The target is human Protocadherin beta-4, specifically a cadherin domain.

Target sequence: LTSSIPENAPETVVSIFRIRDRDSGENGKMICSIPDNLPFILKPTLKNFYTLVTERPLDRETSAEYNITIAVTDLGTPRLKTQQNITVQVSDVNDNAPAF

Starting binder: SKEKLLVKEINKYVDSVAGRFSKKVVKKAKRVARLAAYDLEFLKFFQAFLKLAVKKGNEKVLKNFLNKFMIFVEADRKGEPGYTINLNHR

Computed backbone of the complex, before any changes:
Amino acid sequence: LTSSIPENAPETVVSIFRIRDRDSGENGKMICSIPDNLPFILKPTLKNFYTLVTERPLDRETSAEYNITIAVTDLGTPRLKTQQNITVQVSDVNDNAPAF
Amino acid sequence: SKEKLLVKEINKYVDSVAGRFSKKVVKKAKRVARLAAYDLEFLKFFQAFLKLAVKKGNEKVLKNFLNKFMIFVEADRKGEPGYTINLNHR
């Protein structure tokens, strides 16, 4: 999964995730997290939906790419754990200019 | 269906705040709701996030949200990996 955002952009939604548990999804409880020390925040909006947002403007010279592991733990019985990787590419400011 | 009723409810909400945003943003919000109508829980999520974005009152934030939401809807409709995390997959 790959998303691209321009450098120096203000607070920006990077991606949106839906988490589906087993067939009894409404009864499941889960914890979703990303590693610390990244310029991103994982915000819950509604049960089983999360939005990954930039915490601060990104600088392509500091890092042109982030590989973020989203860790999900289902607190049901038995406990289930899964991971989803997302790659965020930081584009130059002019990368989104239409050329037609 | 429950999805069609919720789309109508979302459109009514969008109309109630339409004067605060450009016509393009209002039209896009309604389009996204129609595209999301395949899944009731996704529509509920869209409605909740839309209300939060409107409360912040920044049109650029709302437009960015709508763009990302449309990408998510299109990918989810096709079953593309990475936007839905299945805990019972296997």
């Amino acid at each position: 999964l790959t998303s691209s955002i321009p450098e120096n952009a203000p607070e920006t939604v990077v991606s949106i995730f839906r988490i589906r548990d087993r067939d009894s999804g409404e009864n499941g409880k889960m914890i979703c997290s990303i590693p610390d020390n990244l310029p991103f925040i994982l915000k819950p909006t509604l049960k089983n939906f999360y939005t990954l947002v930039t915490e601060r403007p990104l600088d392509r010279e500091t890092s042109a790419e982030y590989n973020i592991t989203i860790a999900v733990t289902d607190l049901g019985t038995p406990r289930l754990k899964t991971q989803q990787n997302i790659t965020v590419q930081v584009s130059d400011v002019n990368d989104n200019a239409p050329a037609f | 269906s429950k999805e069609k009723l919720l789309v109508k409810e979302i459109n009514k909400y969008v109309d109630s705040v339409a004067g605060r945003f450009s016509k393009k943003v209002v039209k896009k919000a309604k389009r996204v709701a129609r595209l999301a109508a395949y899944d009731l829980e996704f529509l509920k999520f869209f409605q909740a996030f839309l209300k939060l974005a409107v409360k912040k009152g920044n049109e650029k934030v709302l437009k960015n949200f709508l763009n990302k939401f449309m990408i998510f809807v299109e990918a989810d409709r096709k079953g593309e990996p990475g936007y839905t995390i299945n805990l019972n997959h296997r």

Nothing here has been tested at the bench: the structures and all effects on binding are a model's predictions.

## Trial 1: F42T and L52K

We begin in the binder's third helix, with F42T and L52K. F42 rests against the target's F49, while L52 has no lasting contact with the target.

The pair comes out ahead in the prediction, and we keep both changes. T42 hydrogen-bonds to target R18, and binder D76 gains a salt bridge with target R20; K52 finds no steady partner. A small hydroxyl side chain plausibly suits the neighboring arginine, though we cannot separate the two changes.

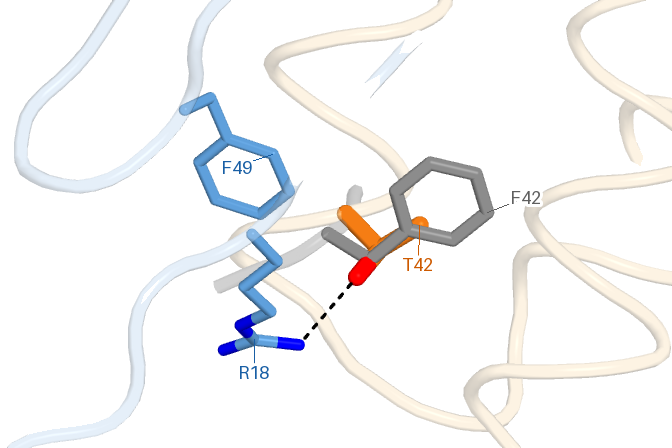
F42T beside target R18 and F49, with the old side chain in gray, the new one in orange and target residues in blue. The close-ups each come from a single predicted structure, whose polar contacts are dashed; the text counts only contacts that most of the models share.

## Trial 2: N64A and N88L

Next come N64A and N88L. In the binder's fourth helix, N64 hydrogen-bonds to the backbone of target V13. N88, in a loop, grazes target R22 and L80.

Predicted affinity is lower than for the best design so far, so neither stays. A64 loses contact, and L88 only brushes target D23. Alanine's side chain cannot hydrogen-bond, which may account for some of the loss.

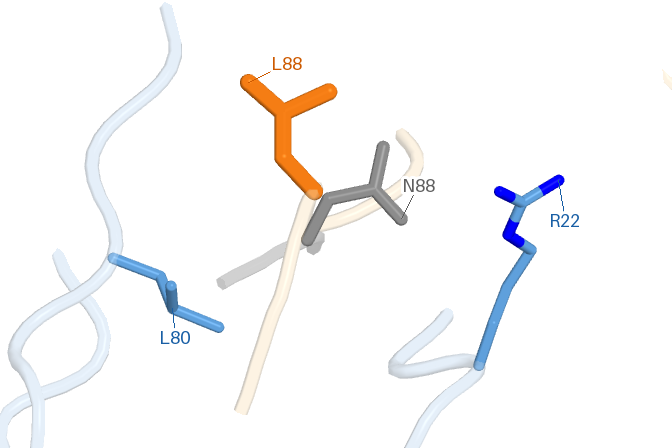
N88L with target R22 and L80.

## Trial 3: F72Q and D76W

Both F72Q and D76W fall in the fourth helix. F72 lies against target I16, F17, R18 and F49, and D76 forms salt bridges with target R18 and R20.

This variant is predicted to bind worse, and we drop it. Q72 scarcely reaches target I16, while W76 covers target F17, R18 and F49. The new ring apparently cannot make up for losing both the phenylalanine's packing and the aspartate's charge.

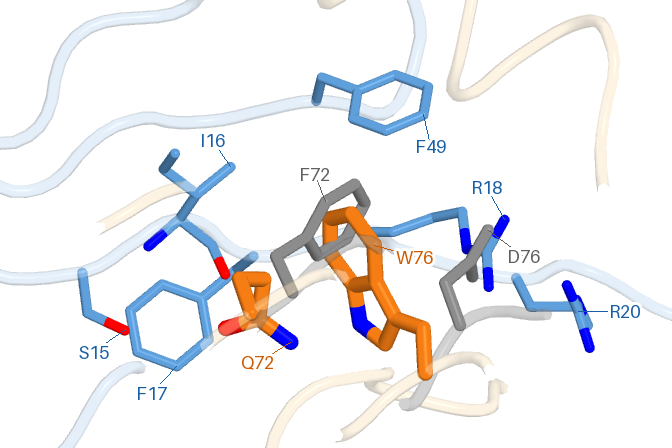
F72Q and D76W among target I16, F17, R18, R20 and F49.

## Trial 4: F72W and R90F

Now F72W enlarges the ring that sits on target I16, F17, R18 and F49. With it, R90F replaces the binder's terminal arginine, which lightly contacts target L80.

The design falls far behind in the prediction and is discarded. The model cannot place it reliably, so we have no new contacts to read. Tryptophan may be too bulky here, but R90F could also be responsible.

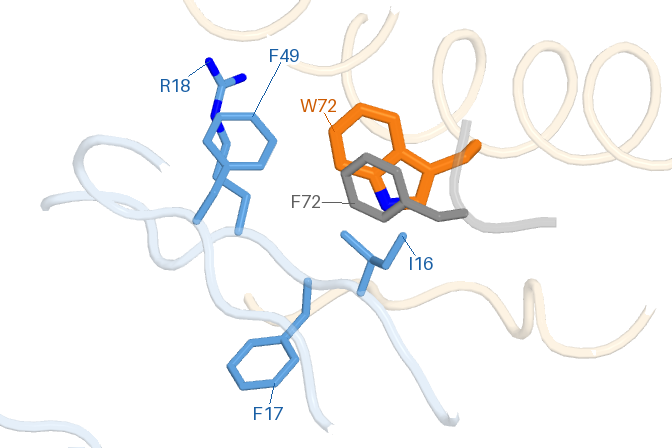
F72W with target I16, F17, R18 and F49.

## Trial 5: N58D and K60R

Here we have N58D, in a loop that skims target P10, and K60R, in the fourth helix, where the lysine leans on target D95.

Predicted affinity is about the same, and the changes are not carried forward. D58 and R60 each just reach target P10, which suggests that this edge of the interface contributes little.

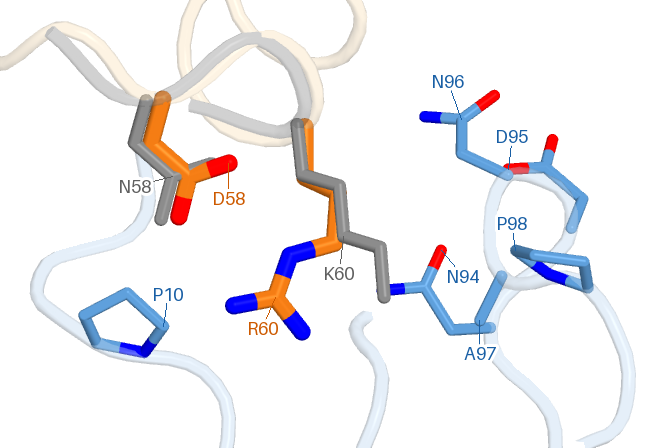
N58D and K60R near target P10, N94 and D95.

## Trial 6: K68F and N88E

Consider K68F with N88E. From the fourth helix, K68 contacts target V13 and V14, while N88 sits at the fringe of target R22 and L80.

Together they are expected to reduce affinity, so we leave them out. F68 meets the same valines, E88 forms no salt bridge with target R22, and binder K56 loses its salt bridge with target E11. That lost pairing may matter, with no new contact to offset it.

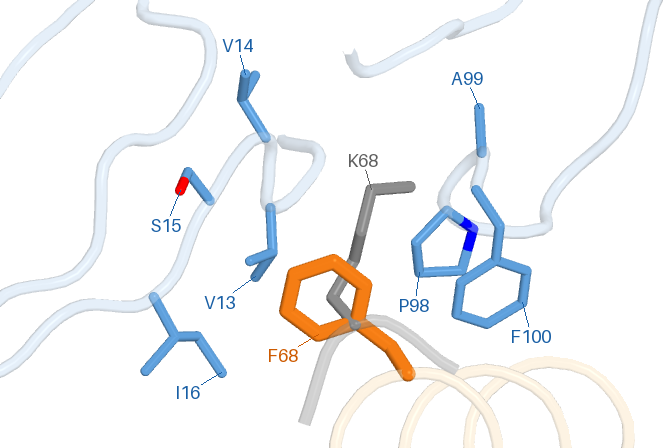
K68F beside target V13, V14, S15 and I16.

## Trial 7: T42W and L87Y

T42W replaces the threonine that hydrogen-bonds to target R18. L87Y alters a loop leucine that nestles among target I19, M30, V72 and D74, its backbone bonded to that of target R20.

The variant comes out behind in the prediction and is set aside. Yet W42 contacts target I16, R18 and F49, and Y87 adds hydrogen bonds to target N27, D74 and the R22 backbone. Losing the threonine's bond, and some packing at binder positions 49, 68 and 72, may outweigh those gains.

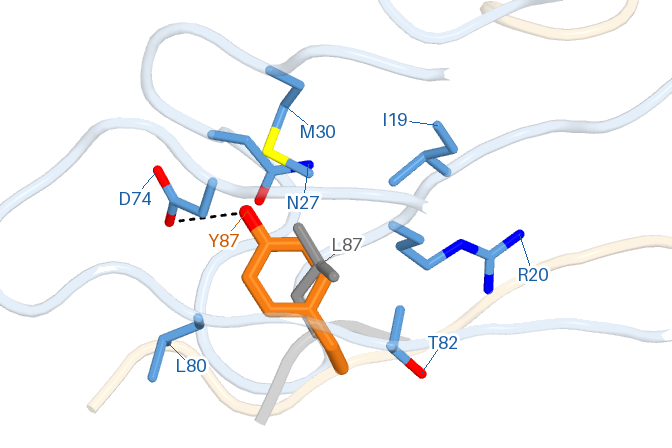
L87Y among target I19, R20, N27, M30 and D74.

## Trial 8: Y83L and I85M

With Y83L and I85M, we reach the stretch where the binder pairs with a target strand, backbone to backbone, at target R18 and R20. Loop residue Y83 touches target L1, and strand residue I85 touches target I19 and Q84.

The prediction hardly moves, so the best design so far stands. L83 still meets target L1, and M85 extends to target F17, V72 and T82. The backbone bonds survive, which probably explains why these hydrophobic replacements are tolerated.

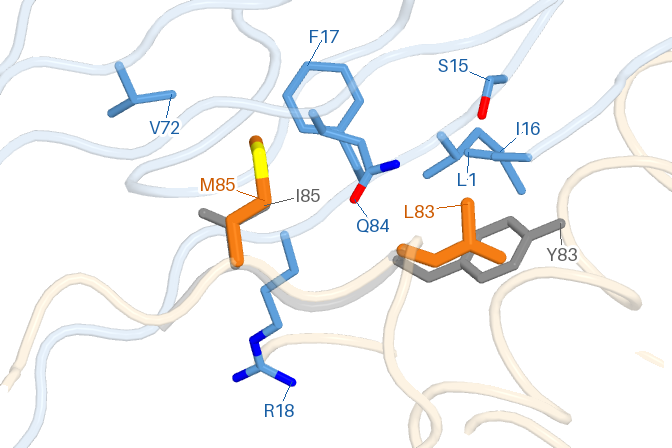
Y83L and I85M with target L1, F17, R18, V72 and Q84.

## Trial 9: A48I and F49L

Back in the third helix, we take A48I and F49L. A48 has no stable target contact, and the binder's F49 lies on target V13, T45 and T51.

Predicted affinity is higher, and both changes carry forward. I48 now reaches target T45 and L46, while L49 retains target T45 and T51. Isoleucine seems to cover nonpolar surface that alanine leaves open, although the leucine may share the credit.

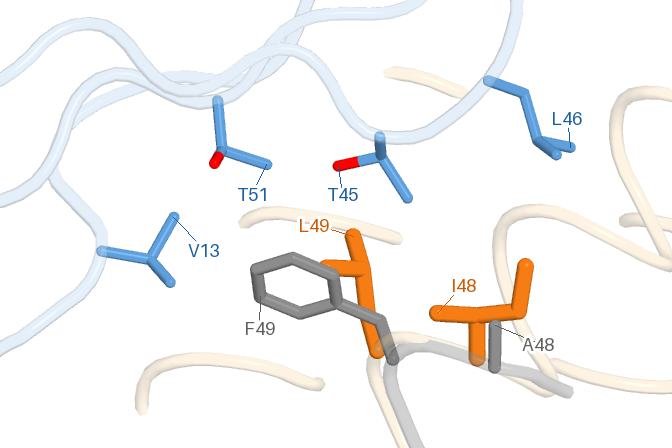
A48I and F49L against target V13, T45, L46 and T51.

## Trial 10: M70T and I85Q

M70T changes a fourth-helix residue with no regular target contact. I85Q changes the strand residue that now sits against target F17, I19 and Q84.

This pair is predicted to bind far worse and is dropped. No dependable bound arrangement emerges. Since methionine is tolerated at position 85, a polar amide in that largely hydrophobic spot is a reasonable suspect, but threonine might also unsettle the helix.

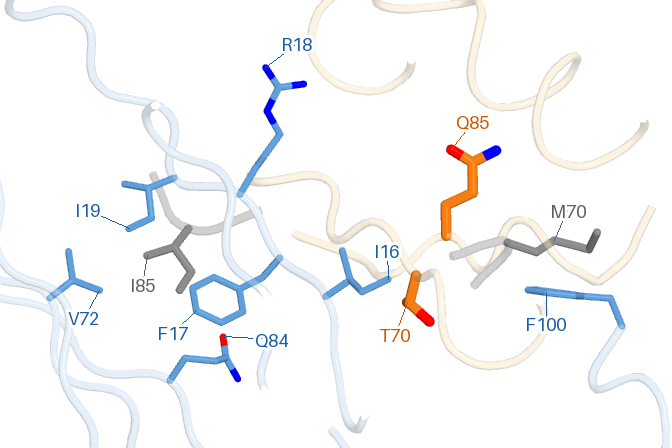
I85Q and M70T, with the variant laid onto the earlier design's pose, near target F17, I19, V72 and Q84.

## Trial 11: M70I and Y83F

M70I revisits that noncontacting methionine, and Y83F removes the hydroxyl from the ring resting on target L1.

We see essentially no difference in predicted affinity and adopt neither. I70 stays off the target, while F83 preserves both the L1 contact and the backbone bond to target R18. The hydroxyl looks dispensable.

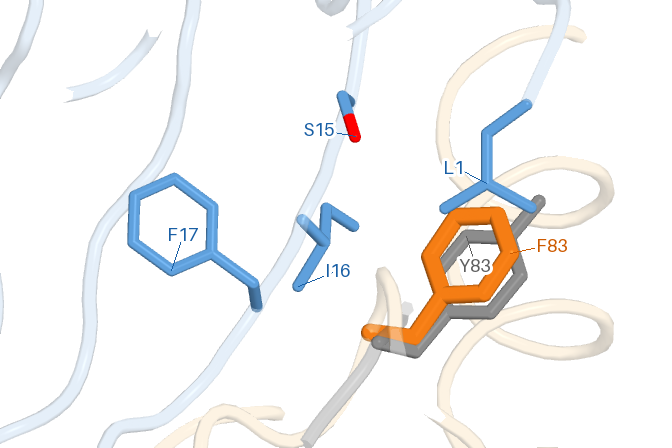
Y83F beside target L1, I16 and F17.

## Trial 12: K60T and M70V

K60T and M70V both lie in the fourth helix. At this point K60 only grazes target N94, and M70 still has no target partner.

The variant comes out level in the prediction and is not kept. Neither new side chain holds a target contact, consistent with these positions lying outside the core of the interface.

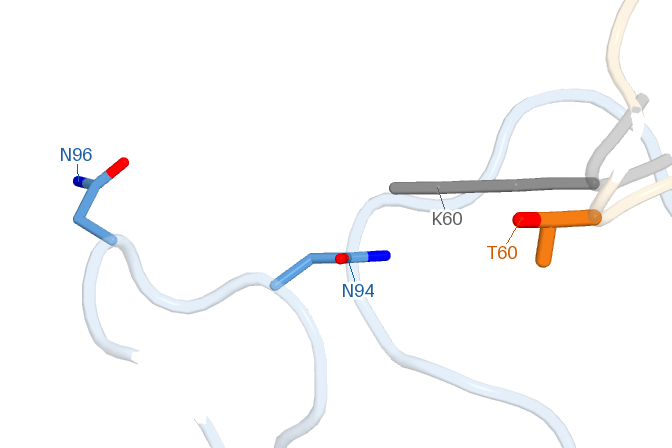
K60T near target N94 and N96.

## Trial 13: G82P

Now a single change, G82P, affects a loop glycine in glancing contact with target L1, F17 and Q84.

Binding is predicted to be much the same, so glycine stays. Proline settles against target L1 and Q84. The loop evidently accepts a stiffer residue, but the contacts do not explain why closer packing brings no benefit.

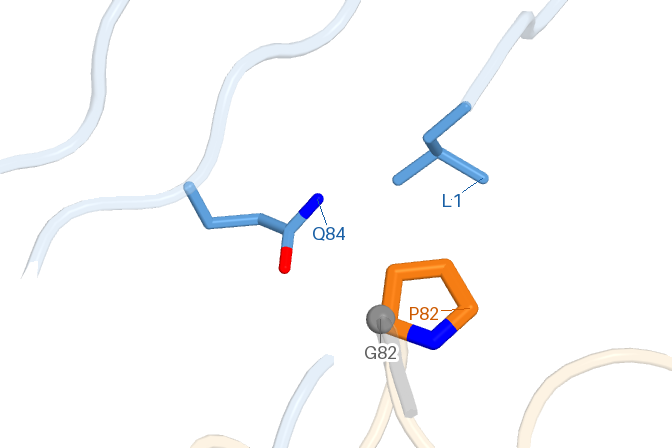
G82P with target L1 and Q84.

## Trial 14: R90Q

R90Q neutralizes the binder's terminal side chain, whose positive charge currently lies near another on target R22.

Expected affinity is essentially unchanged, and we retain arginine. Q90 has no persistent target contact. Any repulsion it relieves is probably small, perhaps because a chain end can move away.

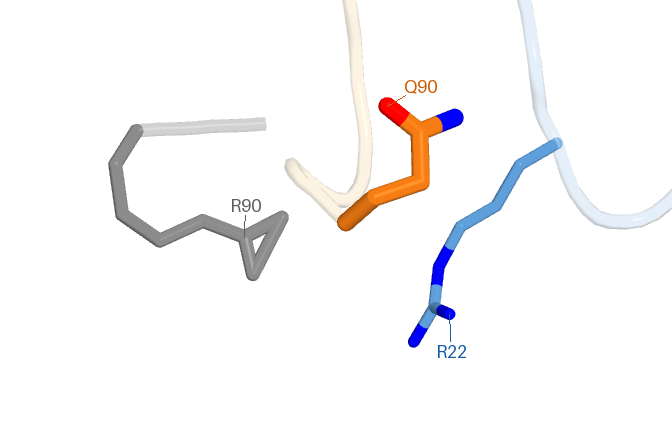
R90Q near target R22, with the old binder laid onto the new pose.

## Trial 15: Y83H and N88P

Y83H and N88P flank the binder's strand. Y83 touches target L1 and bonds to the R18 backbone, while N88 skims target R22 and L80.

These changes are expected to enhance affinity, and both join the best design so far. H83 keeps the tyrosine's contacts and adds a hydrogen bond to the backbone of target I16. P88 presses on target L80. Binder R90 also gains a salt bridge with target D74 and contacts with target G76 and P78. Proline may steady the tail while histidine secures the strand's other end, but neither is tested alone.

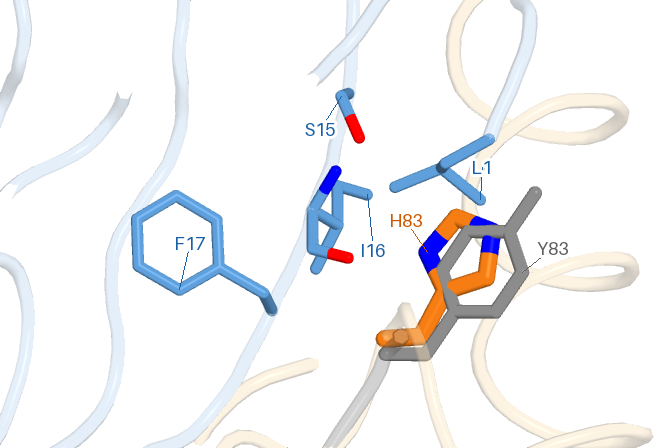
Y83H beside target L1, S15, I16 and F17.

## Trial 16: N58L and L87M

We turn to N58L and L87M. N58 brushes target P10, and L87 now rests on target I19, D21 and D74.

The prediction is roughly a tie, so neither is retained. L58 loses contact, whereas M87 spreads onto target M30, V72, L80 and T82. Binder R90 stops packing against target P78, and that loss, or methionine's flexibility, may cancel the broader coverage.

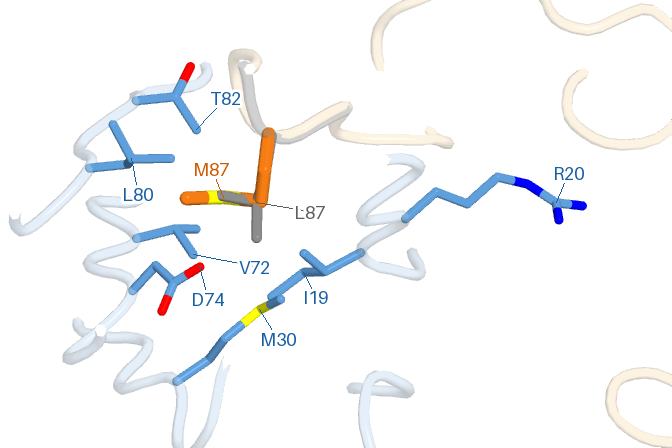
L87M among target I19, M30, V72, D74, L80 and T82.

## Trial 17: A53Y

A53Y puts a large aromatic side chain on the third helix, where alanine makes no sustained contact with the target.

The design is predicted to bind better, and we keep the change. Y53 hydrogen-bonds to target E11 and lies against target V13. Binder K52 gains a salt bridge with E11, despite nearing the target's positive K43, and binder F65 now meets V13. Here the credit belongs to one change, probably because tyrosine offers a ring to the valine and a hydroxyl to the glutamate.

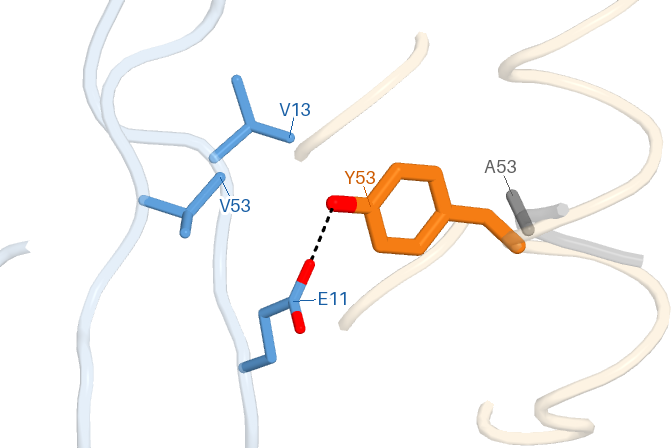
A53Y with target E11, V13 and V53.

## Trial 18: G82P

G82P returns in the updated design, where the glycine's backbone hydrogen-bonds to target Q84.

Predicted affinity holds about steady, and glycine remains. P82 contacts target L1 and Q84 without that bond, and binder D76 loses its packing against target R18. The gains and losses may simply balance.

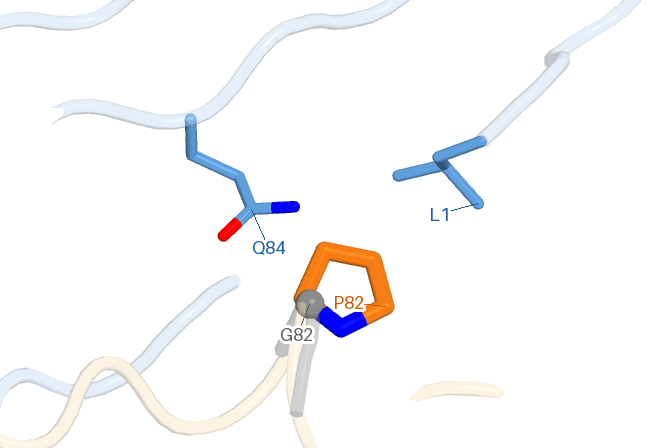
G82P beside target L1 and Q84.

## The overall best design

The top-ranked variant is the one from trial 17. It carries F42T, A48I, F49L, L52K, A53Y, Y83H and N88P, and is predicted to bind far better than the starting binder, with a confidently modelled interface.

Its sequence: SKEKLLVKEINKYVDSVAGRFSKKVVKKAKRVARLAAYDLETLKFFQILLKKYVKKGNEKVLKNFLNKFMIFVEADRKGEPGHTINLPHR

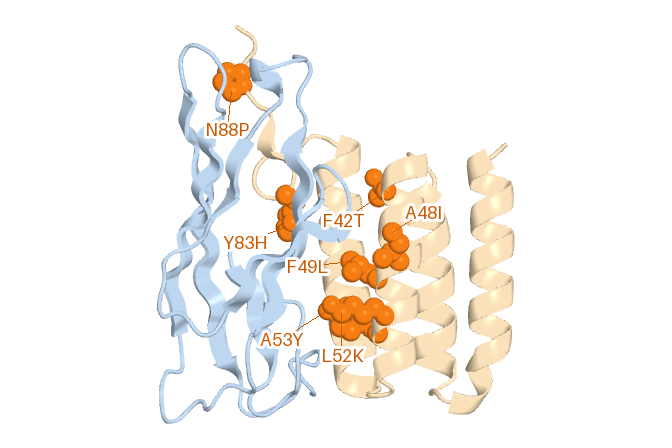
The final complex, with the target in pale blue, the binder in pale orange and side chains that differ from the start as orange spheres.

So what does this target want? The predictions favor hydrophobic helix faces: binder F45, I48 and L49 around target T45, L46 and T51, and binder F65, F69 and F72 over target I16. Around these, they favor polar partners, with binder D39, T42 and D76 meeting target R18, and binder N64 bonding to the target's V13 backbone. Tyrosine at binder position 53, spanning target E11 and V13, has the clearest individual support.

They also favor a binder strand paired with the backbone of target R18 and R20, carrying nonaromatic hydrophobic side chains at positions 85 and 87, and flanked by histidine at 83 and proline at 88. Binder positions 58, 60 and 82 appear tolerant of the changes tried.

The cautions all come from paired changes, so they are less certain. The predictions disfavor variants that replace binder F72, put glutamine at 85, remove the polar groups at 64, 68 or 76, or place large aromatics at 42 and 87. Covering more of this target does not by itself raise predicted affinity.